# Editing a nanobody against a MerR-type helix-turn-helix protein

The site on this target, an HTH merR-type domain-containing protein from Chloroflexota, posed a problem of mixed chemistry. Nonpolar side chains lay among glutamates, lysines and an arginine, so a binder had to cover greasy surface without cutting charged groups off from water or a partner. All structures and outcomes described here were computed, and none was measured in a laboratory.

Target sequence: MPIRINGSIYYRTAEAARIAGVSRSTLLRWVEKGIIEDTPRRDRRGWRLFTEEAVKEIKREASTVEESEQCGRVSGRQ

Starting nanobody (VHH) sequence: QVQLQESGGGLVQAGESLRLSCAASGGTSSLGTMGWFRQAPGKEREFVASIILLSGTTYAMDFVKGRFTISRDNSKNTLYLQMNSLKPEDTAVYYCAAVDLGRDIDTASDVDYWGQGTQVTVSS

The predicted pose of the binder on its target:
């Protein structure tokens, strides 16, 4: 559910990821690596609040890097 | 620039249904929320319903809840208002409205773009 604060609309991480079509872990990894700018606003529990503009940026990033995320993972390594 | 054009208004009998459409054109990629307002004779323009374009979340005022449904066709940049079980008190000019990304739409003073309005008249 979107969060409405003083005439503005925000999303928590899980909802932002869902709308953008990526996993929550992928979105958090992108924030950690600086691919998606971390948000300045947090709720009372310290959880990130993403703007609608940020969600659109995440969607654009998802469509741009889809092939690079498919590659290079090796499960069951030794 | 963003342009909004309503259609589908008219004269109907109480209890009947009507579907309003709003075609959006211009720089529509900047829009965040679209909605409908109405203005009855002698009254101020009032919020009816809205849809947040990114999430698809809808809001509607209690006076229309269960009777009016807001929806959108993403492929055609068209907003709809399905109005069922119409009553004479629904008689008004209905306006399509939109706000830029990030902004909520809950009063007429917050609206960034207006349509021209379409008349809905419900006779008893």
């Amino acid at each position: 559910m979107p969060i409405r604060i003083n005439g503005s609309i925000y999303y928590r991480t899980a909802e932002a990821a869902r709308i953008a079509g990526v996993s929550r872990s992928t979105l958090l990894r992108w924030v950690e690596k600086g691919i998606i700018e971390d948000t300045p606003r947090r709720d009372r529990r310290g959880w990130r609040l993403f703007t609608e503009e940020a969600v659109k940026e995440i969607k654009r990033e998802a469509s741009t890097v889809e092939e690079s995320e498919q590659c290079g993972r090796v499960s069951g390594r030794q | 620039q963003v342009q909004l054009q309503e259609s589908g208004g008219g004269l109907v009998q109480a209890g009947e249904s009507l579907r309003l459409s709003c075609a959006a054109s211009g720089g529509t990629s900047s829009l965040g929320t679209m909605g409908w307002f109405r203005q009855a004779p002698g009254k101020e323009r009032e919020f009816v319903a809205s849809i947040i374009l990114l999430s698809g979340t809808t809001y509607a005022m209690d006076f229309v809840k269960g009777r009016f449904t807001i929806s959108r066709d993403n492929s055609k940049n068209t907003l709809y208002l399905q109005m069922n079980s119409l009553k004479p008190e629904d008689t008004a000019v209905y306006y399509c409205a939109a706000v830029d990304l990030g902004r909520d739409i809950d009063t007429a003073s917050d609206v960034d773009y207006w349509g021209q309005g379409t008349q809905v008249t419900v006779s008893s």

Residues were numbered sequentially along each chain, without an antibody scheme. Of the nanobody's binding loops, CDR1 reached target Lys56, while CDR2 and CDR3 each spanned the target's N-terminal segment and the helix bearing Glu52.

Round 1. G32Q placed glutamine at a CDR1 glycine that only grazed target Glu52. The edit was predicted to be damaging, and the starting nanobody remained the working design. No reliable bound pose emerged, so new contacts could not be assigned, but there may have been too little room for glutamine.

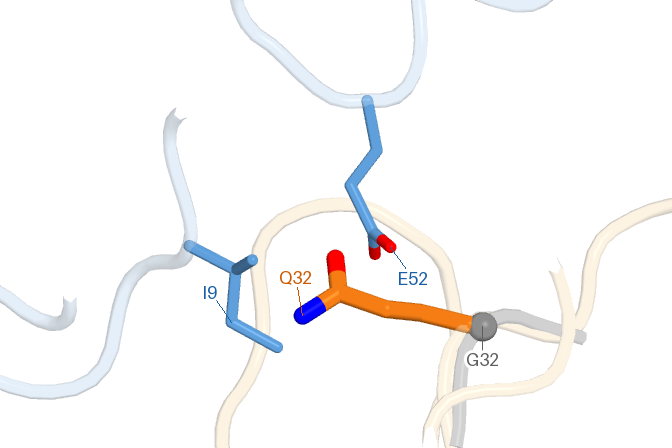
G32Q overlaid on the earlier pose, with the old residue in gray, the new side chain in orange, and target Ile9 and Glu52 in blue. Here and below, any dashes link polar atoms that lie close in one sampled model; the text goes by what most predictions agree on, which may be fewer bonds.

Round 2. G102K altered a CDR3 glycine whose backbone formed hydrogen bonds with target Glu52 and the backbone of target Ile9. Lysine was predicted to be damaging and was not kept. The variant could not be placed with confidence. Despite the acidic target residues nearby, adding a side chain may have disturbed the close backbone approach.

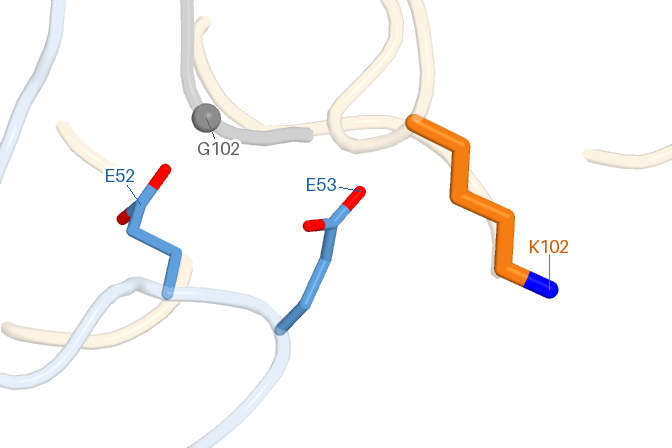
G102K superimposed on the earlier pose beside target Glu52 and Glu53.

Round 3. G102A added just a methyl group to the same glycine, the backbone partner of target Ile9 and Glu52. The predicted effect was damaging, so glycine stayed. The bound arrangement was again uncertain. Because alanine is small and neutral, the result suggested tight space or a backbone shape that glycine adopts most easily.

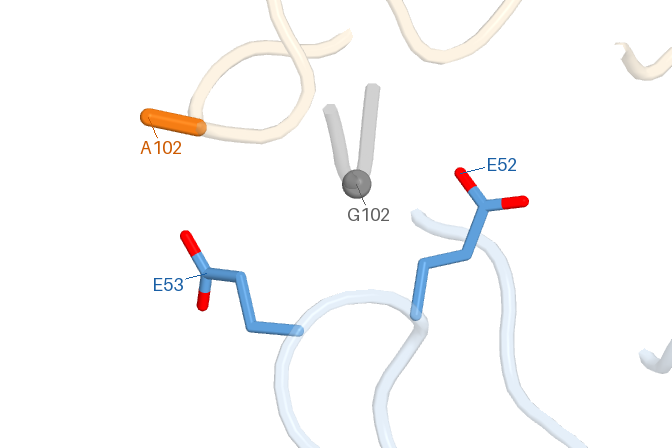
G102A on the earlier pose, with target Glu52 and Glu53.

Round 4. T33R and L101K introduced positive charges together. Thr33 in CDR1 had brushed target Ile9, and Leu101 in CDR3 had rested against target Glu52, Glu53 and Lys56. The pair was predicted to be damaging and was dropped. No dependable pose resulted, and this round could not separate possible crowding by arginine from the loss of leucine's packing.

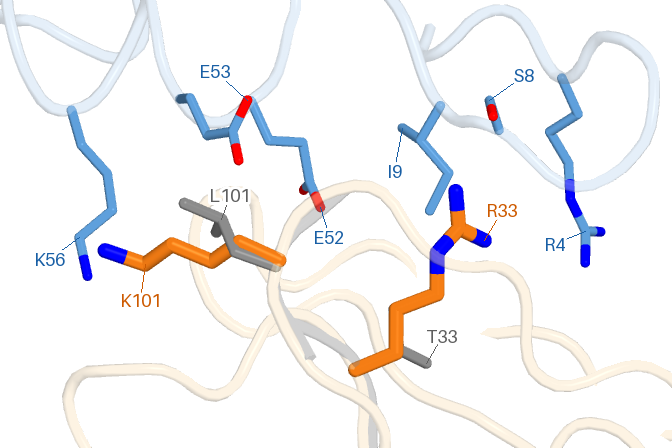
T33R and L101K overlaid on the earlier pose near target Arg4, Ile9, Glu52, Glu53 and Lys56.

Round 5. G102N put a polar amide on the glycine that hydrogen-bonded to target Ile9 and Glu52. Asparagine was predicted to be damaging, leaving the working design unchanged. Its contacts could not be established, but its capacity for hydrogen bonding apparently did not make up for glycine's compactness or flexibility.

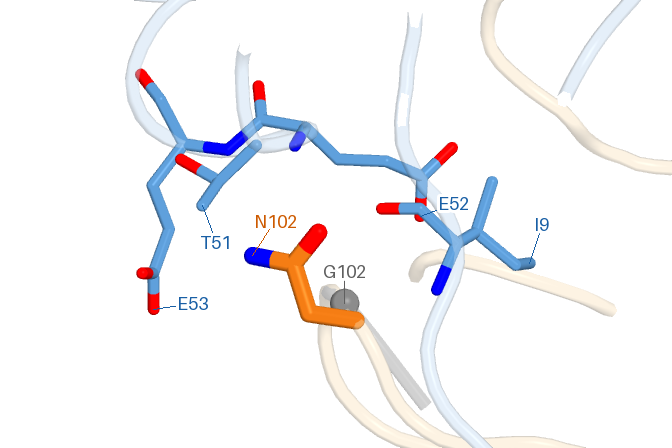
G102N on the earlier pose among target Ile9, Thr51, Glu52 and Glu53.

Round 6. L101K alone replaced the leucine lying against target Glu52, Glu53 and Lys56. It was predicted to be damaging even without T33R, and leucine was retained. No trustworthy pose was obtained. Glutamate and lysine have hydrocarbon stems beneath their charged tips, and leucine probably fitted those stems better than a flexible, charged side chain could.

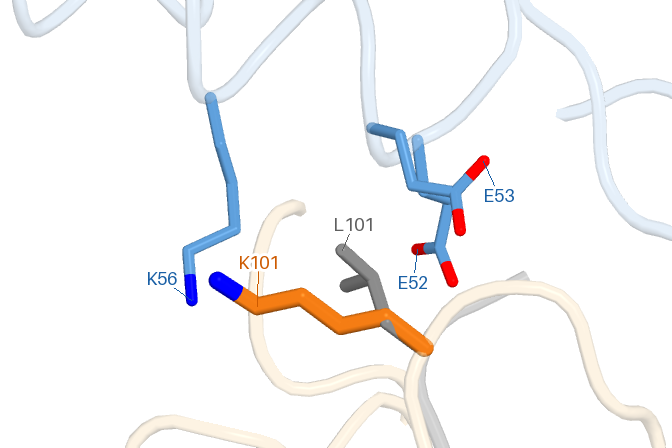
L101K superimposed on the earlier pose against target Glu52, Glu53 and Lys56.

Round 7. V99T exchanged a methyl for a hydroxyl at a CDR3 position with no persistent target contact. This edit was predicted to be advantageous and entered the working design. Thr99 made no lasting contact either, and binder Asp104 lost its packing against target Gly7. The contacts did not explain the gain, although an effect on loop shape was possible.

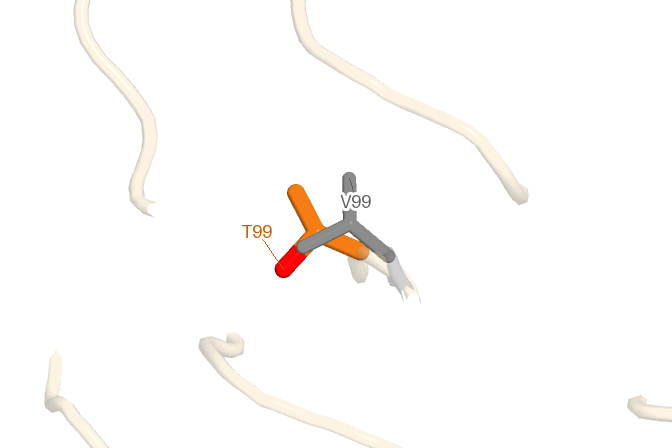
V99T, with no target residue near enough to be drawn.

Round 8. G102S introduced a small hydroxyl-bearing side chain where the binder's backbone met target Ile9 and Glu52. Serine was predicted to be severely damaging and was discarded. The complex could not be modelled with confidence. Lysine, alanine, asparagine and serine had now all fared poorly, suggesting that the absence of a side chain was what mattered.

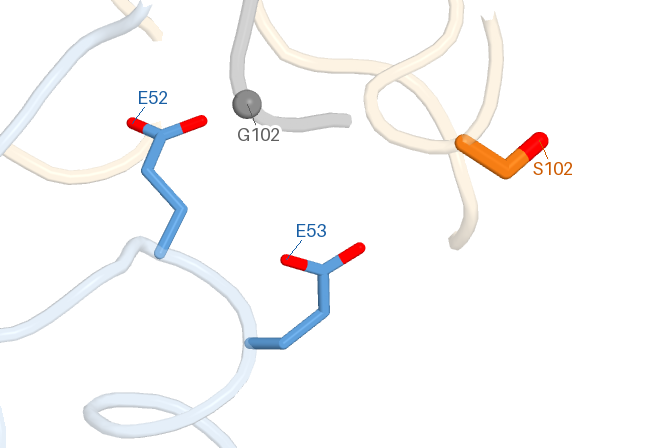
G102S on the earlier pose next to target Glu52 and Glu53.

Round 9. T33V replaced the CDR1 threonine that lightly touched target Ile9 with a nonpolar residue of similar shape. Valine was predicted to be tolerated, with essentially no change, and the working design kept threonine. Val33 still only grazed Ile9, while binder Asp104 regained its packing against target Gly7. The threonine hydroxyl therefore seemed to contribute little.

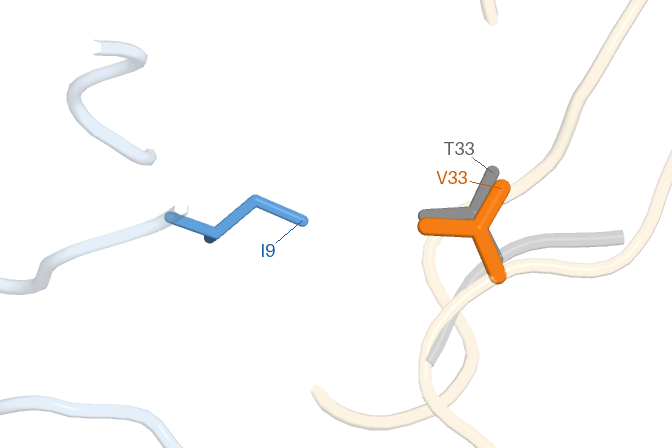
T33V beside target Ile9.

Round 10. S29V and L101D were combined. The backbone of Ser29 in CDR1 had hydrogen-bonded to target Lys56, and Leu101 had leaned on target Glu52, Glu53 and Lys56. Together the edits were predicted to be strongly damaging, and neither was adopted. No reliable pose remained. Aspartate plausibly sacrificed nonpolar packing and repelled the glutamates, though its effect was not separated from that of valine.

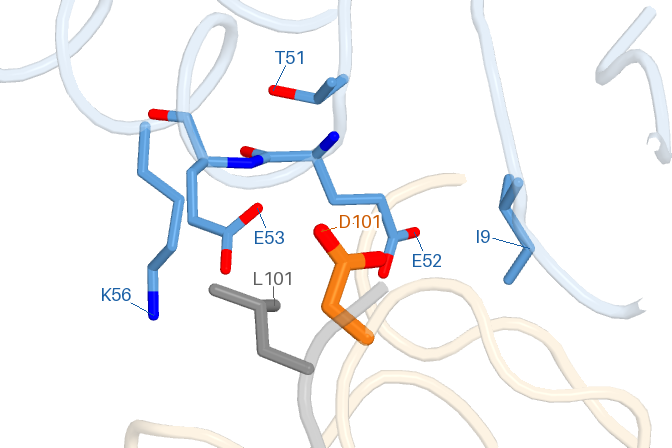
L101D overlaid on the earlier pose near target Ile9, Glu52, Glu53 and Lys56.

Round 11. D106R and A108V both altered CDR3, where Asp106 had made marginal contact with target Arg4 and Ala108 had no consistent target partner. The combination was predicted to be highly damaging and was set aside. With the pose unresolved, the cause could have been the charge reversal, the bulkier valine or the two together.

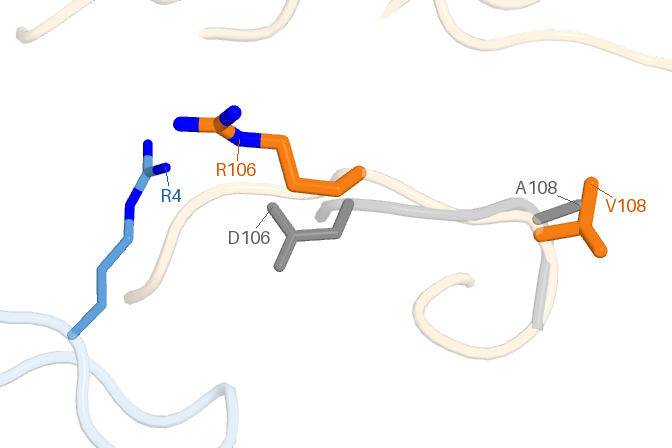
D106R and A108V on the earlier pose, with target Arg4.

Round 12. L54M and S55D changed neighbors in CDR2. Leu54 had nestled among target Ile19, Glu52, Val55 and Lys56, and Ser55 had lain against target Tyr11. The prediction was a severely damaging effect, so both original residues stayed. New contacts could not be determined. Methionine may have fitted less snugly, or aspartate may have been costly to shield from water, but neither edit was tested alone.

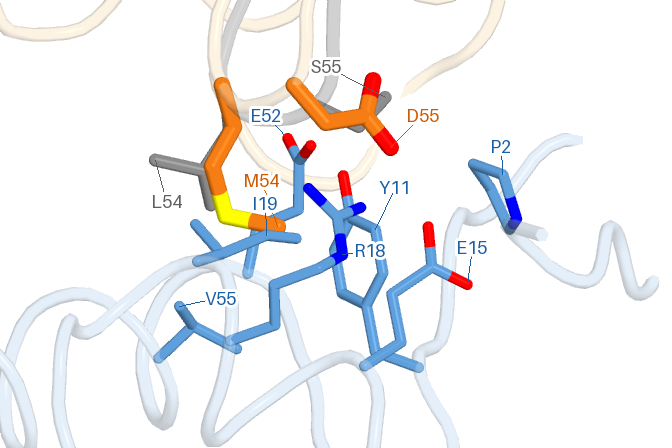
L54M and S55D superimposed on the earlier pose near target Tyr11, Ile19, Glu52 and Val55.

Round 13. T33V and D106R were paired, at positions that had only skimmed target Ile9 and Arg4, respectively. They were predicted to be strongly advantageous, and both joined V99T in the working design. Val33 still brushed Ile9, while Arg106 sat near the like charge of Arg4. The backbone of binder Ile105 gained a hydrogen bond to Arg4. Binder Asp104 recovered its packing against target Gly7 and lost its packing against Arg4, though their salt bridge persisted. Since T33V alone had been neutral, the gain appeared to require D106R, at least alongside Val33, which cast suspicion on A108V in round 11. Neighboring positive charges would not explain a benefit, but a loop adjustment allowing the new hydrogen bond might.

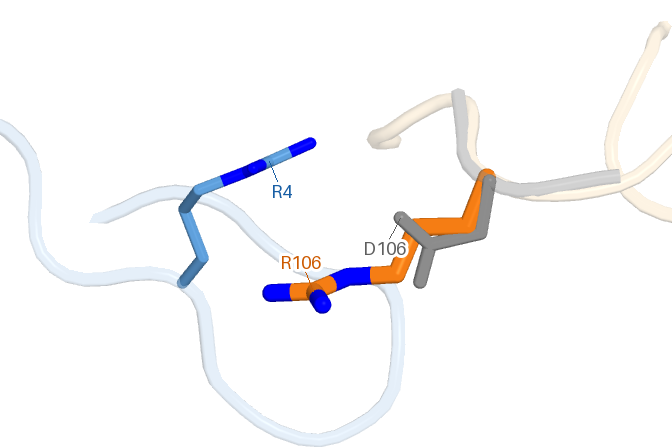
D106R beside target Arg4.

Round 14. S55N and D104Q introduced amides in CDR2 and CDR3. Ser55 had rested on target Tyr11. Asp104 had formed a salt bridge with target Arg4, shared a backbone hydrogen bond with Gly7, and packed against Gly7 and Ile9. These edits were predicted to be very damaging and were not carried forward. No credible pose was found. Losing the charge that paired with Arg4 was a plausible cause, but so was extra bulk at position 55, which had also been enlarged in round 12.

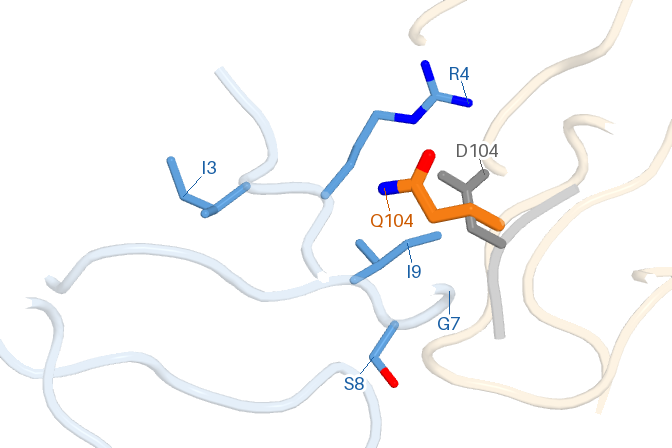
D104Q overlaid on the earlier pose among target Ile3, Arg4, Gly7, Ser8 and Ile9.

Round 15. L101H substituted a polar ring for the leucine spanning target Glu52, Glu53 and Lys56. Histidine was predicted to be strongly damaging and was rejected. His101 packed against Glu53 alone. Elsewhere, binder Ser29 lost its hydrogen bond to target Lys56, and binder Tyr59 and Asp104 stopped packing against target Arg4 and Gly7, respectively. A hydrogen bond from binder Ser55 to target Tyr11 and packing of binder Arg106 against Arg4 did not compensate. A poorer fit on the helix probably shifted the wider interface.

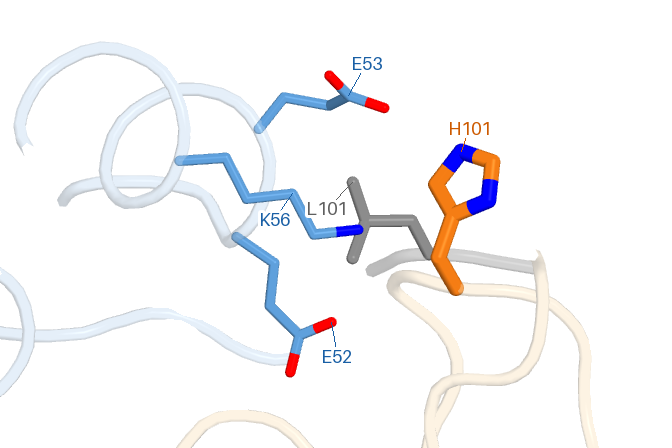
L101H with target Glu52, Glu53 and Lys56.

Round 16. S29Q lengthened the CDR1 residue whose backbone hydrogen-bonded to target Lys56. The edit was predicted to be tolerated but neutral, so serine remained. Gln29 kept the same bond, probably because a backbone contact here depended little on the side chain.

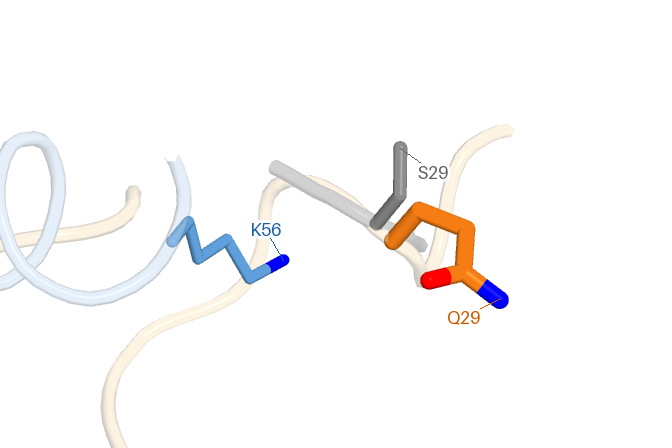
S29Q next to target Lys56.

The best design overall carried T33V, V99T and D106R. It was predicted to be far better than the starting nanobody, and its interface was modelled with confidence.

Final sequence: QVQLQESGGGLVQAGESLRLSCAASGGTSSLGVMGWFRQAPGKEREFVASIILLSGTTYAMDFVKGRFTISRDNSKNTLYLQMNSLKPEDTAVYYCAATDLGRDIRTASDVDYWGQGTQVTVSS

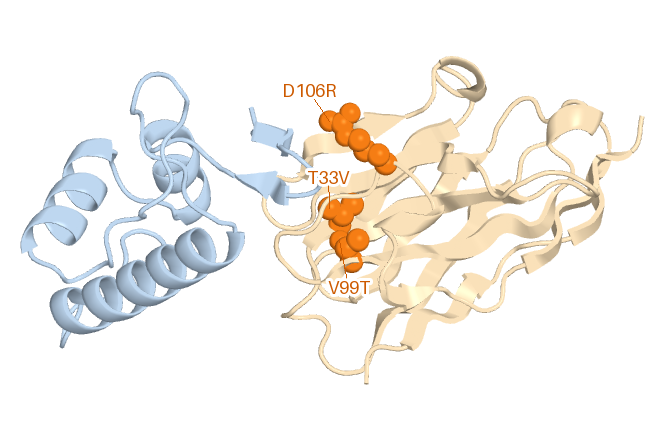
The whole final complex, with the target in pale blue, the binder in pale orange and the side chains changed by T33V, V99T and D106R as orange spheres.

Overall, the predictions favored a binder with glycine at 102 for backbone bonding to target Ile9 and Glu52, and leucine at 101 against the target helix. The best design also kept nonpolar Leu54 against target Ile19 and Val55, small Ser55 against Tyr11, and acidic Asp104 paired with Arg4, although these were probed only through paired edits. Binder Ile52, Thr57 and Tyr59 covered the target's N-terminal segment and went untested. At the margins, the predictions favored Thr99, and Arg106 together with Val33, while position 29 accepted serine or glutamine. They argued against adding a side chain at 102, placing charged or polar residues at 101, and choosing residues simply to oppose the nearest target charge.